Editing a minibinder against an FeS cluster biogenesis domain-containing protein

The target is an FeS cluster biogenesis domain-containing protein from Bacillaceae, or possibly one domain of it.

Target sequence: MNITFTDEAVKRLEKLMCELETSVLQLKYDTDGCGCVVNGVAMLFISEKAESDYLKVDTNYKPIYLPKEAIVYWDDNMTIGYVEKYNCFQLKSSVQMINPRMSLINECQSA

Starting binder sequence: DRFMFYFNFAMEFYNMIMKNGLTEGVDTDMIDDALTSGDEKKLEAVYNKYRYRYEAYKKLIAAQ

Computed backbone of the complex, before any changes:
Amino acid sequence: MNITFTDEAVKRLEKLMCELETSVLQLKYDTDGCGCVVNGVAMLFISEKAESDYLKVDTNYKPIYLPKEAIVYWDDNMTIGYVEKYNCFQLKSSVQMINPRMSLINECQSA
Amino acid sequence: DRFMFYFNFAMEFYNMIMKNGLTEGVDTDMIDDALTSGDEKKLEAVYNKYRYRYEAYKKLIAAQ
Repeated sequence: MNITFTDEAVKRLEKLMCELETSVLQLKYDTDGCGCVVNGVAMLFISEKAESDYLKVDTNYKPIYLPKEAIVYWDDNMTIGYVEKYNCFQLKSSVQMINPRMSLINECQSA
Repeated sequence: DRFMFYFNFAMEFYNMIMKNGLTEGVDTDMIDDALTSGDEKKLEAVYNKYRYRYEAYKKLIAAQ
């Protein structure tokens, strides 16, 4: 599995993570959401530590952690983008749009 | 919900054409923008433009 961040995504994340240098990035399913993704809604997380059973995937930016199940349901080549015009992240592959408006959740800010 | 109807159409059409290599003559940038914007009017415009092509492509794929 290969995951690539666009330049726009990196720029946005660097603004968000400048105070959280030890933070990690995670892709998680949100099974509460519905209507736009098969098998749940992908969300991007900034966290203090990764979930213990997540896989670490190297990228062109920071490593990203994700559940083992996502490798089965997602594609081999994915891109995490940021669309500045609409202030949202995006998860795509070479053959599908996975989440055109992917939420960013910063778990490091407040309890 | 009208928003979700148009959103689901745009997602299904986009994914169908990308998976099957049926992008010739389709404004994929328009569809991506509509999906990313979350704007019901943009999504409705995608539906109005592509609804018949979607049905034609479904039949084409099913005939394979």

All structures and binding outcomes here are predicted by computer, and none is measured.

1. The starting binder is the first incumbent, the design to beat. Its Asp33, in helix 2, forms a salt bridge with target Lys85 and both touches and hydrogen-bonds to target Tyr86, while its Leu35 rests on target Pro100. What do Asp33Ala and Leu35Asp do? Result: The modelled interaction gets far weaker, and no reliable binding arrangement emerges. Losing the polar contacts and pressing a charge against proline's nonpolar ring could both contribute.

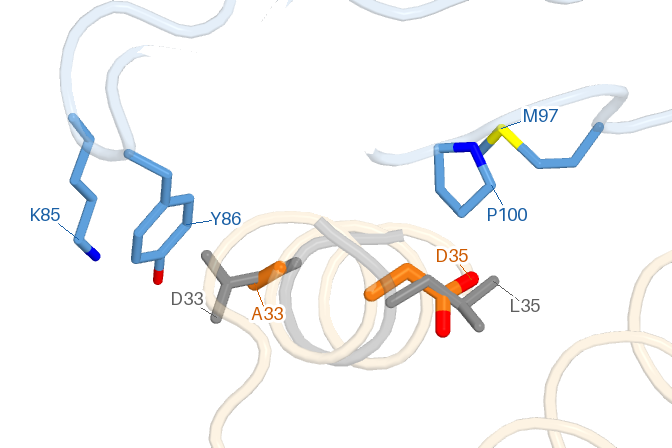
Leu35Asp and Asp33Ala laid onto the incumbent's pose, with old side chains gray, new ones orange, and target Lys85, Tyr86, Met97 and Pro100 blue. Dashes in these pictures mark polar contacts in a single prediction; the text follows the consensus of the predictions, so the two can differ.

2. Binder Asn8, in helix 1, grazes target Cys36, and binder Leu35 lies against target Pro100. How does the design fare with Asn8Arg and Leu35Ile? Result: It has a much weaker modelled interaction and cannot be placed with confidence. Arginine's bulk or isoleucine's branching near the backbone may fit poorly, but this round cannot separate them.

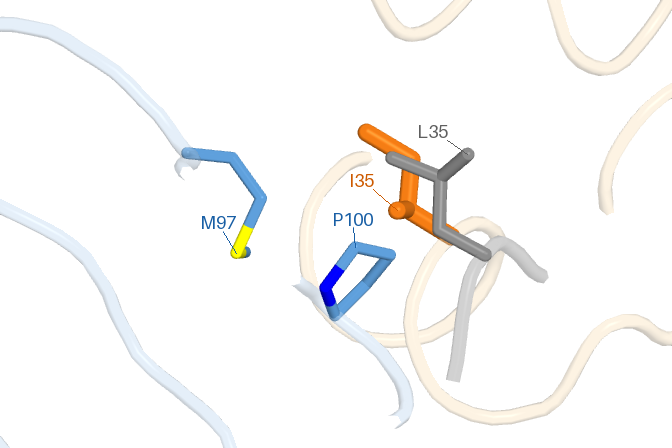
Leu35Ile beside target Met97 and Pro100.

3. Binder Phe7, in helix 1, covers target Cys36 and Pro100, while binder Asp33 engages target Lys85 and Tyr86. What follows from Phe7Ser and Asp33Val? Result: The modelled interaction weakens sharply, leaving no dependable pose. Serine cannot supply a broad nonpolar face and valine cannot form a salt bridge, so either loss may matter.

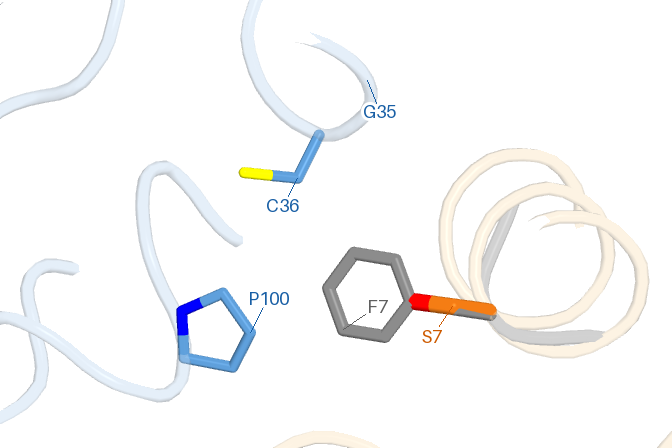
Phe7Ser overlaid on the incumbent's pose, near target Gly35, Cys36 and Pro100.

4. In helix 2, binder Asp32 hydrogen-bonds to target Gln90 and pairs with target Lys92. Binder Ser37 touches target Tyr86 and makes a backbone hydrogen bond to target Arg101. What happens with Asp32Glu and Ser37Thr? Result: A far weaker modelled interaction follows, with the binder's placement uncertain. Each edit adds just one carbon, which suggests sensitivity to shape or helix geometry at one site or both.

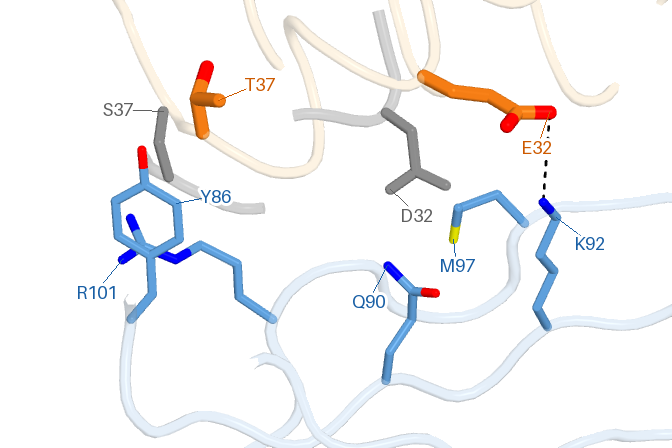
Asp32Glu and Ser37Thr with target Tyr86, Gln90, Lys92 and Arg101.

5. Binder Ile17, in helix 1, has no lasting target contact. Binder Thr36, in helix 2, sits against the target's Val83 and Tyr86, hydrogen-bonds to its Gln90 and makes a backbone hydrogen bond to its Arg101. What do Ile17Val and Thr36Ala bring? Result: The modelled interaction gets stronger, and both edits enter the incumbent. Ala36 keeps these contacts except the bond to Gln90, and Val17 stays off the interface. Alanine may fit more easily and favor the helix, though Val17 could also help through the fold.

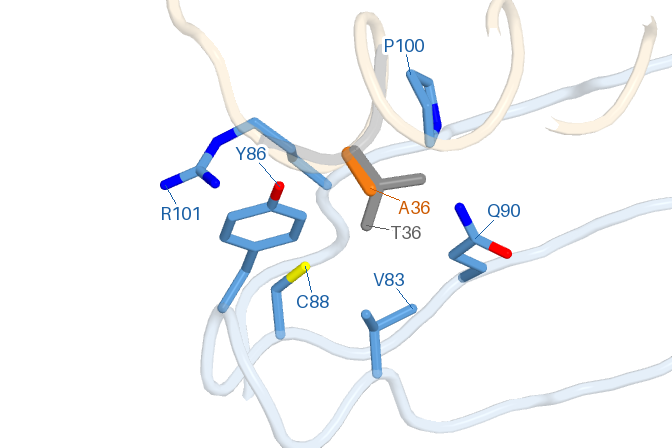
Thr36Ala among target Val83, Tyr86, Gln90 and Arg101.

6. Binder Ala36 and Ser37 both touch target Tyr86 and make backbone hydrogen bonds to target Arg101, and Ala36 also meets target Val83. How do Ala36Glu and Ser37Trp compare? Result: The pair makes the modelled interaction much weaker, with no convincing complex. Larger side chains probably crowd a spot where helix 2 comes close to the target.

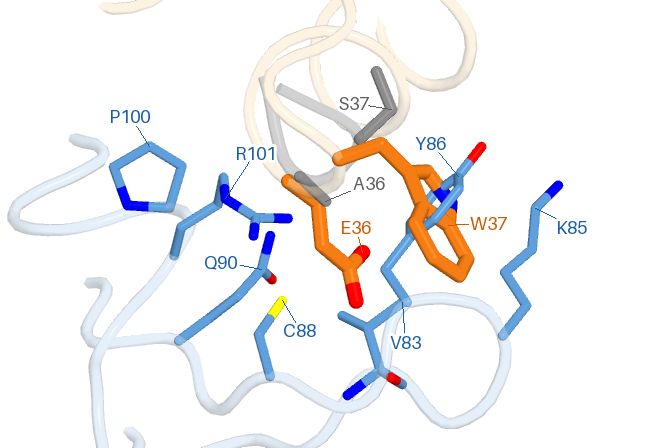
Ala36Glu and Ser37Trp overlaid on the incumbent's pose, near target Val83, Tyr86 and Arg101.

7. Binder Phe3, in helix 1, makes no persistent target contact. Binder Lys42, in helix 3, hydrogen-bonds to target Tyr86 and lies near target Lys85. What is the effect of Phe3Tyr and Lys42Ile? Result: A stronger modelled interaction makes this the new incumbent. Tyr3 brushes target Arg101, and Ile42 only grazes Tyr86. Removing repulsion between the two lysines may outweigh the lost hydrogen bond, although neither edit is tested alone.

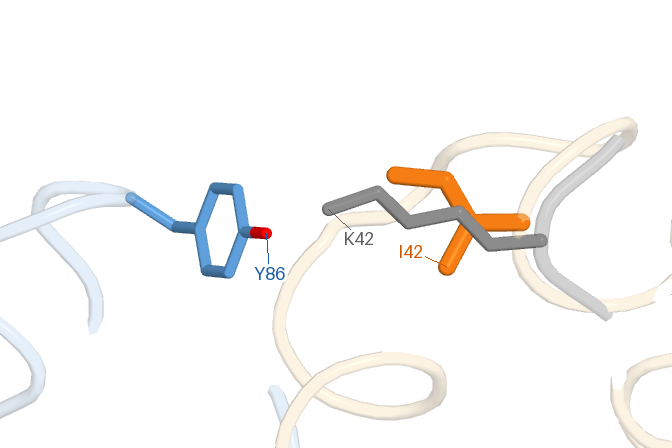
Lys42Ile beside target Tyr86.

8. Binder Asp33 contacts target Lys85 and Tyr86, and binder Gly38, in the loop after helix 2, just reaches target Arg101. What comes of Asp33Glu and Gly38Lys? Result: The modelled interaction gets weaker. Glu33 keeps the salt bridge and packing but loses the hydrogen bond to Tyr86. Lys38 lies against Arg101, and binder Ser37 loses its backbone bond to that arginine. Repulsion between positive charges and the lost bonds are plausible causes.

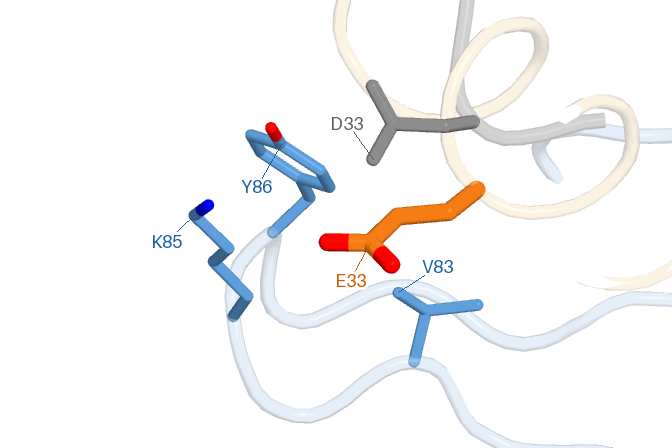
Asp33Glu with target Val83, Lys85 and Tyr86.

9. Neither Asp1, at the binder's amino terminus, nor Arg53, in its third helix, touches the target consistently. What do Asp1Ser and Arg53Leu do? Result: The modelled interaction strengthens, and both edits are carried forward. Ser1 and Leu53 also lack steady target contacts, so the interface does not explain the gain.

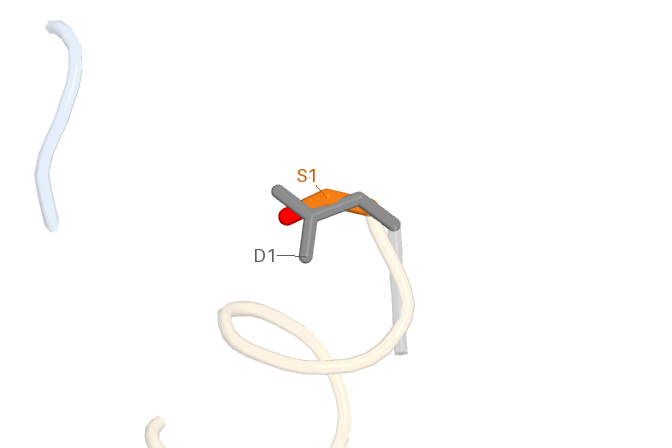
Asp1Ser, with no target residue near enough to draw.

10. Binder Phe7 rests on target Pro100, and binder Ser37 meets target Tyr86 and Arg101. How does the design respond to Phe7Ile and Ser37Phe? Result: Its modelled interaction becomes far weaker. Ile7 has no stable target contact, while Phe37 retains the packing and backbone hydrogen bond. Losing the aromatic ring against Pro100 is a likely cost, though bulk at position 37 may also hurt.

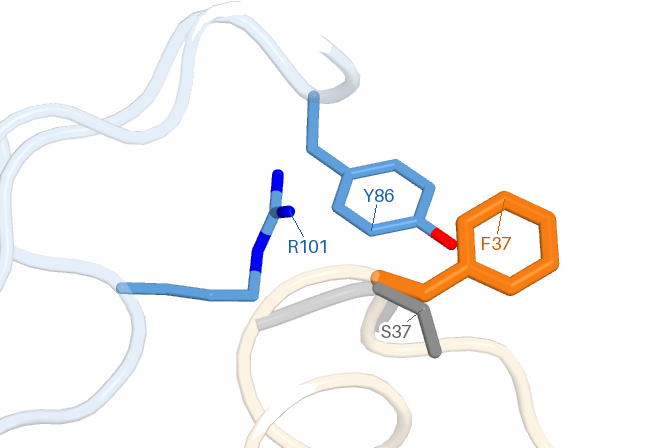
Ser37Phe beside target Tyr86 and Arg101.

11. Binder Asp32 bonds with target Gln90 and Lys92, while binder Gly38 skims target Arg101. What happens with Asp32His and Gly38Asp? Result: This round yields a weaker modelled interaction. His32 leans on target Lys92 and Met97 and makes a backbone hydrogen bond to Gln90, but the salt bridge is gone. Asp38 touches Arg101, while binder Ser37 loses its bond there. The added packing apparently fails to repay the polar losses.

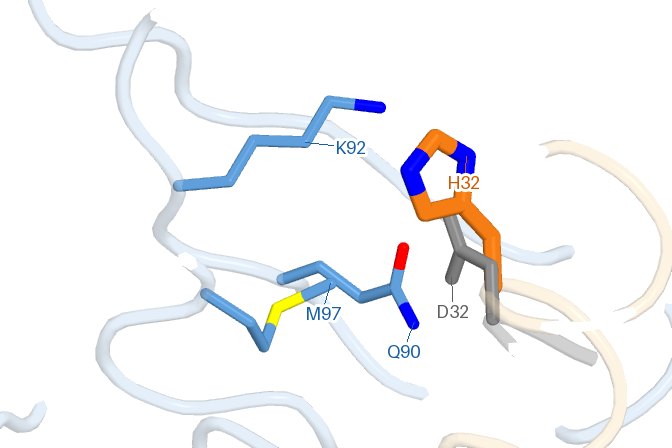
Asp32His with target Gln90, Lys92 and Met97.

12. Binder Asp33 engages target Lys85 and Tyr86, and binder Ala36 nestles against target Val83 and Tyr86. What follows from Asp33Met and Ala36Gly? Result: The modelled interaction is much weaker, without a trustworthy pose. Methionine removes the negative charge, while glycine removes a packing methyl group and tends to loosen helices. Either could be responsible.

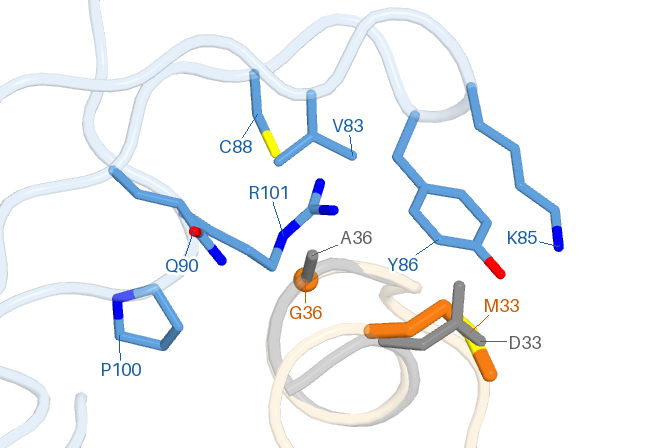
Ala36Gly and Asp33Met overlaid on the incumbent's pose, near target Val83, Lys85 and Tyr86.

13. Binder Lys19, in helix 1, touches target Val95 and Gln96 and hydrogen-bonds to the latter. Binder Asp32 holds target Gln90 and Lys92. How do Lys19Arg and Asp32Glu fare? Result: The modelled interaction is about unchanged, so the incumbent stays. Arg19 keeps the Val95 contact and Gln96 bond. Glu32 retains the salt bridge, makes a backbone bond to Gln90 and packs against target Lys92 and Met97, but binder Asp33 loses its bridge to target Lys85. Gains and losses seem to cancel.

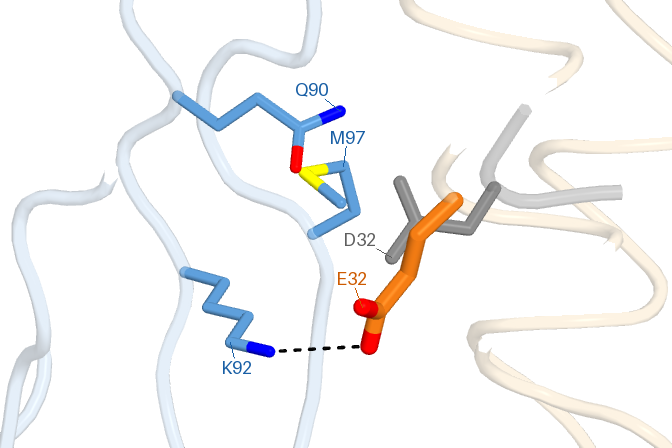
Asp32Glu beside target Gln90, Lys92 and Met97.

14. With binder Asp32 contacting target Gln90 and Lys92, and binder Gly38 lightly touching target Arg101, what do Asp32Glu and Gly38Glu do? Result: The modelled interaction holds roughly level, and neither edit is kept. Glu32 repeats its contacts from round 13, and Glu38 forms a salt bridge with Arg101. That gain may be offset as binder Asp33 loses its bridge to target Lys85 and binder Met11 leaves target Pro100.

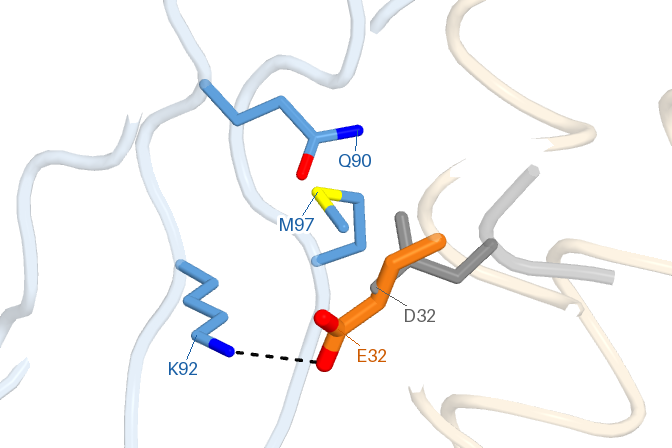
Asp32Glu with target Gln90, Lys92 and Met97.

15. Binder Met11, in helix 1, lies across target Met97 and Pro100, and binder Asp32 bonds with target Gln90 and Lys92. What comes of Met11Phe and Asp32Glu? Result: The modelled interaction weakens greatly. Phe11 touches the same partners, and Glu32 keeps only the salt bridge. Since Asp32Glu is tolerated in rounds 13 and 14, suspicion falls on the rigid ring replacing flexible methionine, though its contacts show no obvious fault.

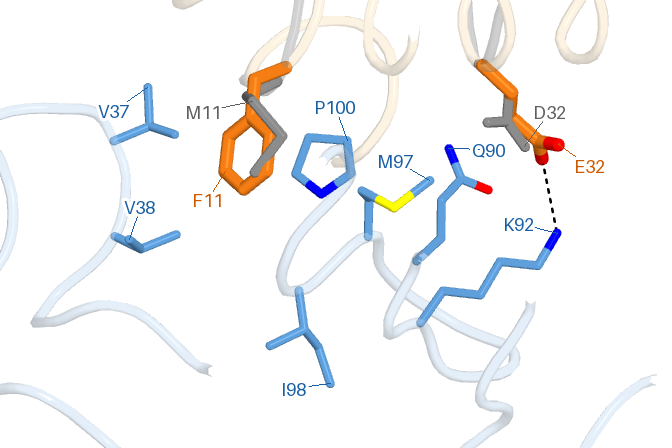
Met11Phe and Asp32Glu near target Gln90, Lys92, Met97 and Pro100.

16. Binder Asp33 pairs with target Lys85, binder Ala36 touches target Val83, and both meet target Tyr86. What is the effect of Asp33Leu and Ala36Arg? Result: A much weaker modelled interaction emerges, with no settled placement. Leucine cannot keep the salt bridge, and arginine is probably too large for alanine's space.

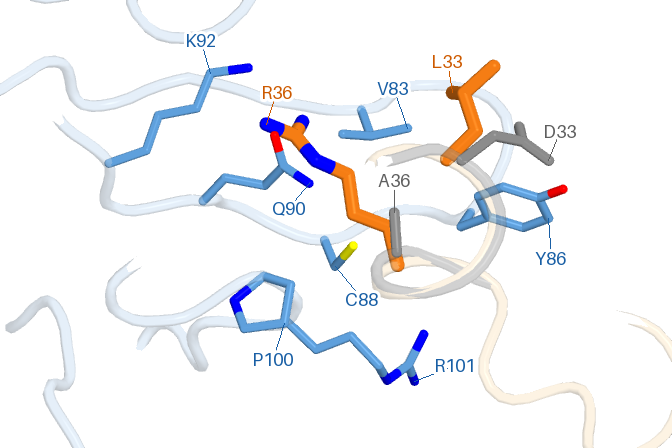
Ala36Arg and Asp33Leu overlaid on the incumbent's pose, near target Val83, Tyr86, Gln90 and Arg101.

17. Binder Leu35 sits on target Pro100, and binder Ala36 on target Val83 and Tyr86. How do Leu35Ile and Ala36Glu compare? Result: They leave the modelled interaction far weaker and the pose unresolved. Each also appears in an earlier losing pair, so altered branching at 35 and charged bulk at 36 both remain suspect.

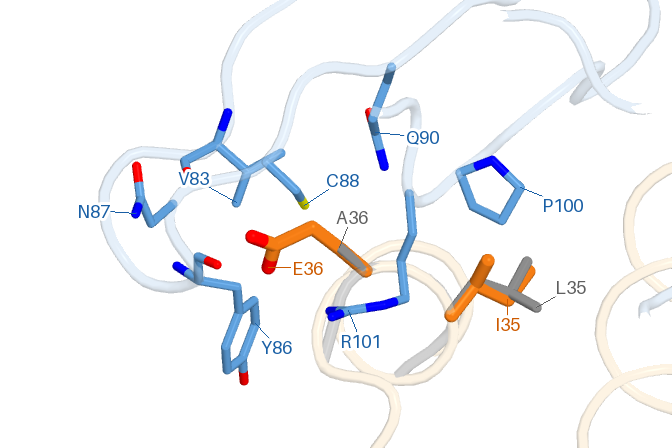
Ala36Glu and Leu35Ile overlaid on the incumbent's pose, near target Val83, Tyr86 and Pro100.

18. In helix 1, binder Tyr14 presses on target Met97, and binder Met18 on target Val95. What happens with Tyr14Met and Met18His? Result: The modelled interaction gets much weaker. Met14 has no lasting target contact, and His18 merely brushes Val95. Reduced nonpolar packing at both sites is the likely reason.

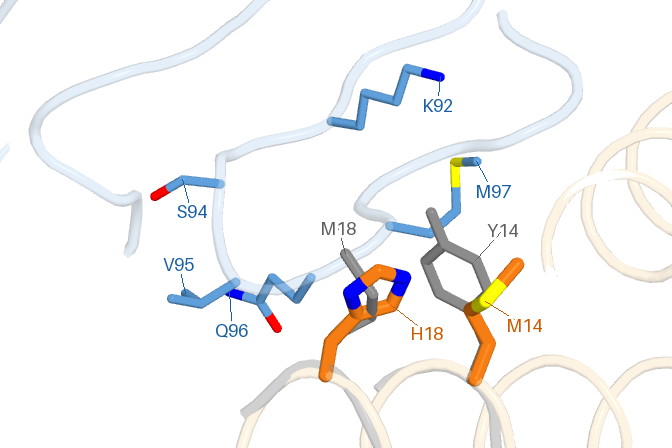
Met18His and Tyr14Met near target Val95, Gln96 and Met97.

The best design is the incumbent from round 9, which carries Asp1Ser, Phe3Tyr, Ile17Val, Thr36Ala, Lys42Ile and Arg53Leu. Its modelled interaction is far stronger than the starting binder's, and its interface is predicted with confidence.

Final binder sequence: SRYMFYFNFAMEFYNMVMKNGLTEGVDTDMIDDALASGDEKILEAVYNKYRYLYEAYKKLIAAQ

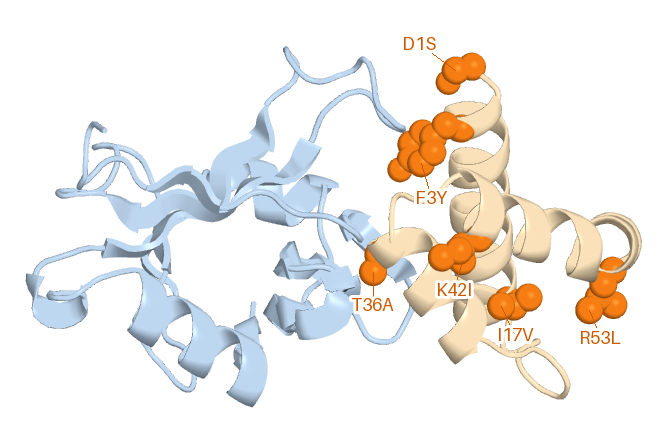
The final complex, with the target pale blue, the binder pale orange and side chains that differ from the start as orange spheres.

The predictions favor a largely nonpolar face on binder helix 1. There, Met4 meets target Val37; Phe7, Met11 and Tyr14 cover target Met97 and Pro100; and Met18 rests on target Val95. Aromatic rings at 7 and 14 and flexible methionines at 11 and 18 appear to suit this surface. Binder Asn15 and Lys19 add hydrogen bonds to the target's Met97 backbone and Gln96, respectively.

On binder helix 2, they favor an acidic residue at 32 for target Lys92, aspartate at 33 for target Lys85 and Tyr86, and leucine at 35 for target Pro100. Small residues, alanine at 36 and serine at 37, fit against target Tyr86 and make backbone hydrogen bonds to target Arg101.

Because the edits come in pairs, these preferences are inferences. The predictions favor avoiding bulk at binder positions 36 and 37, glycine at 36, loss of the acids at 32 and 33, and positive charge at 38 or 42, near target Arg101 and Lys85.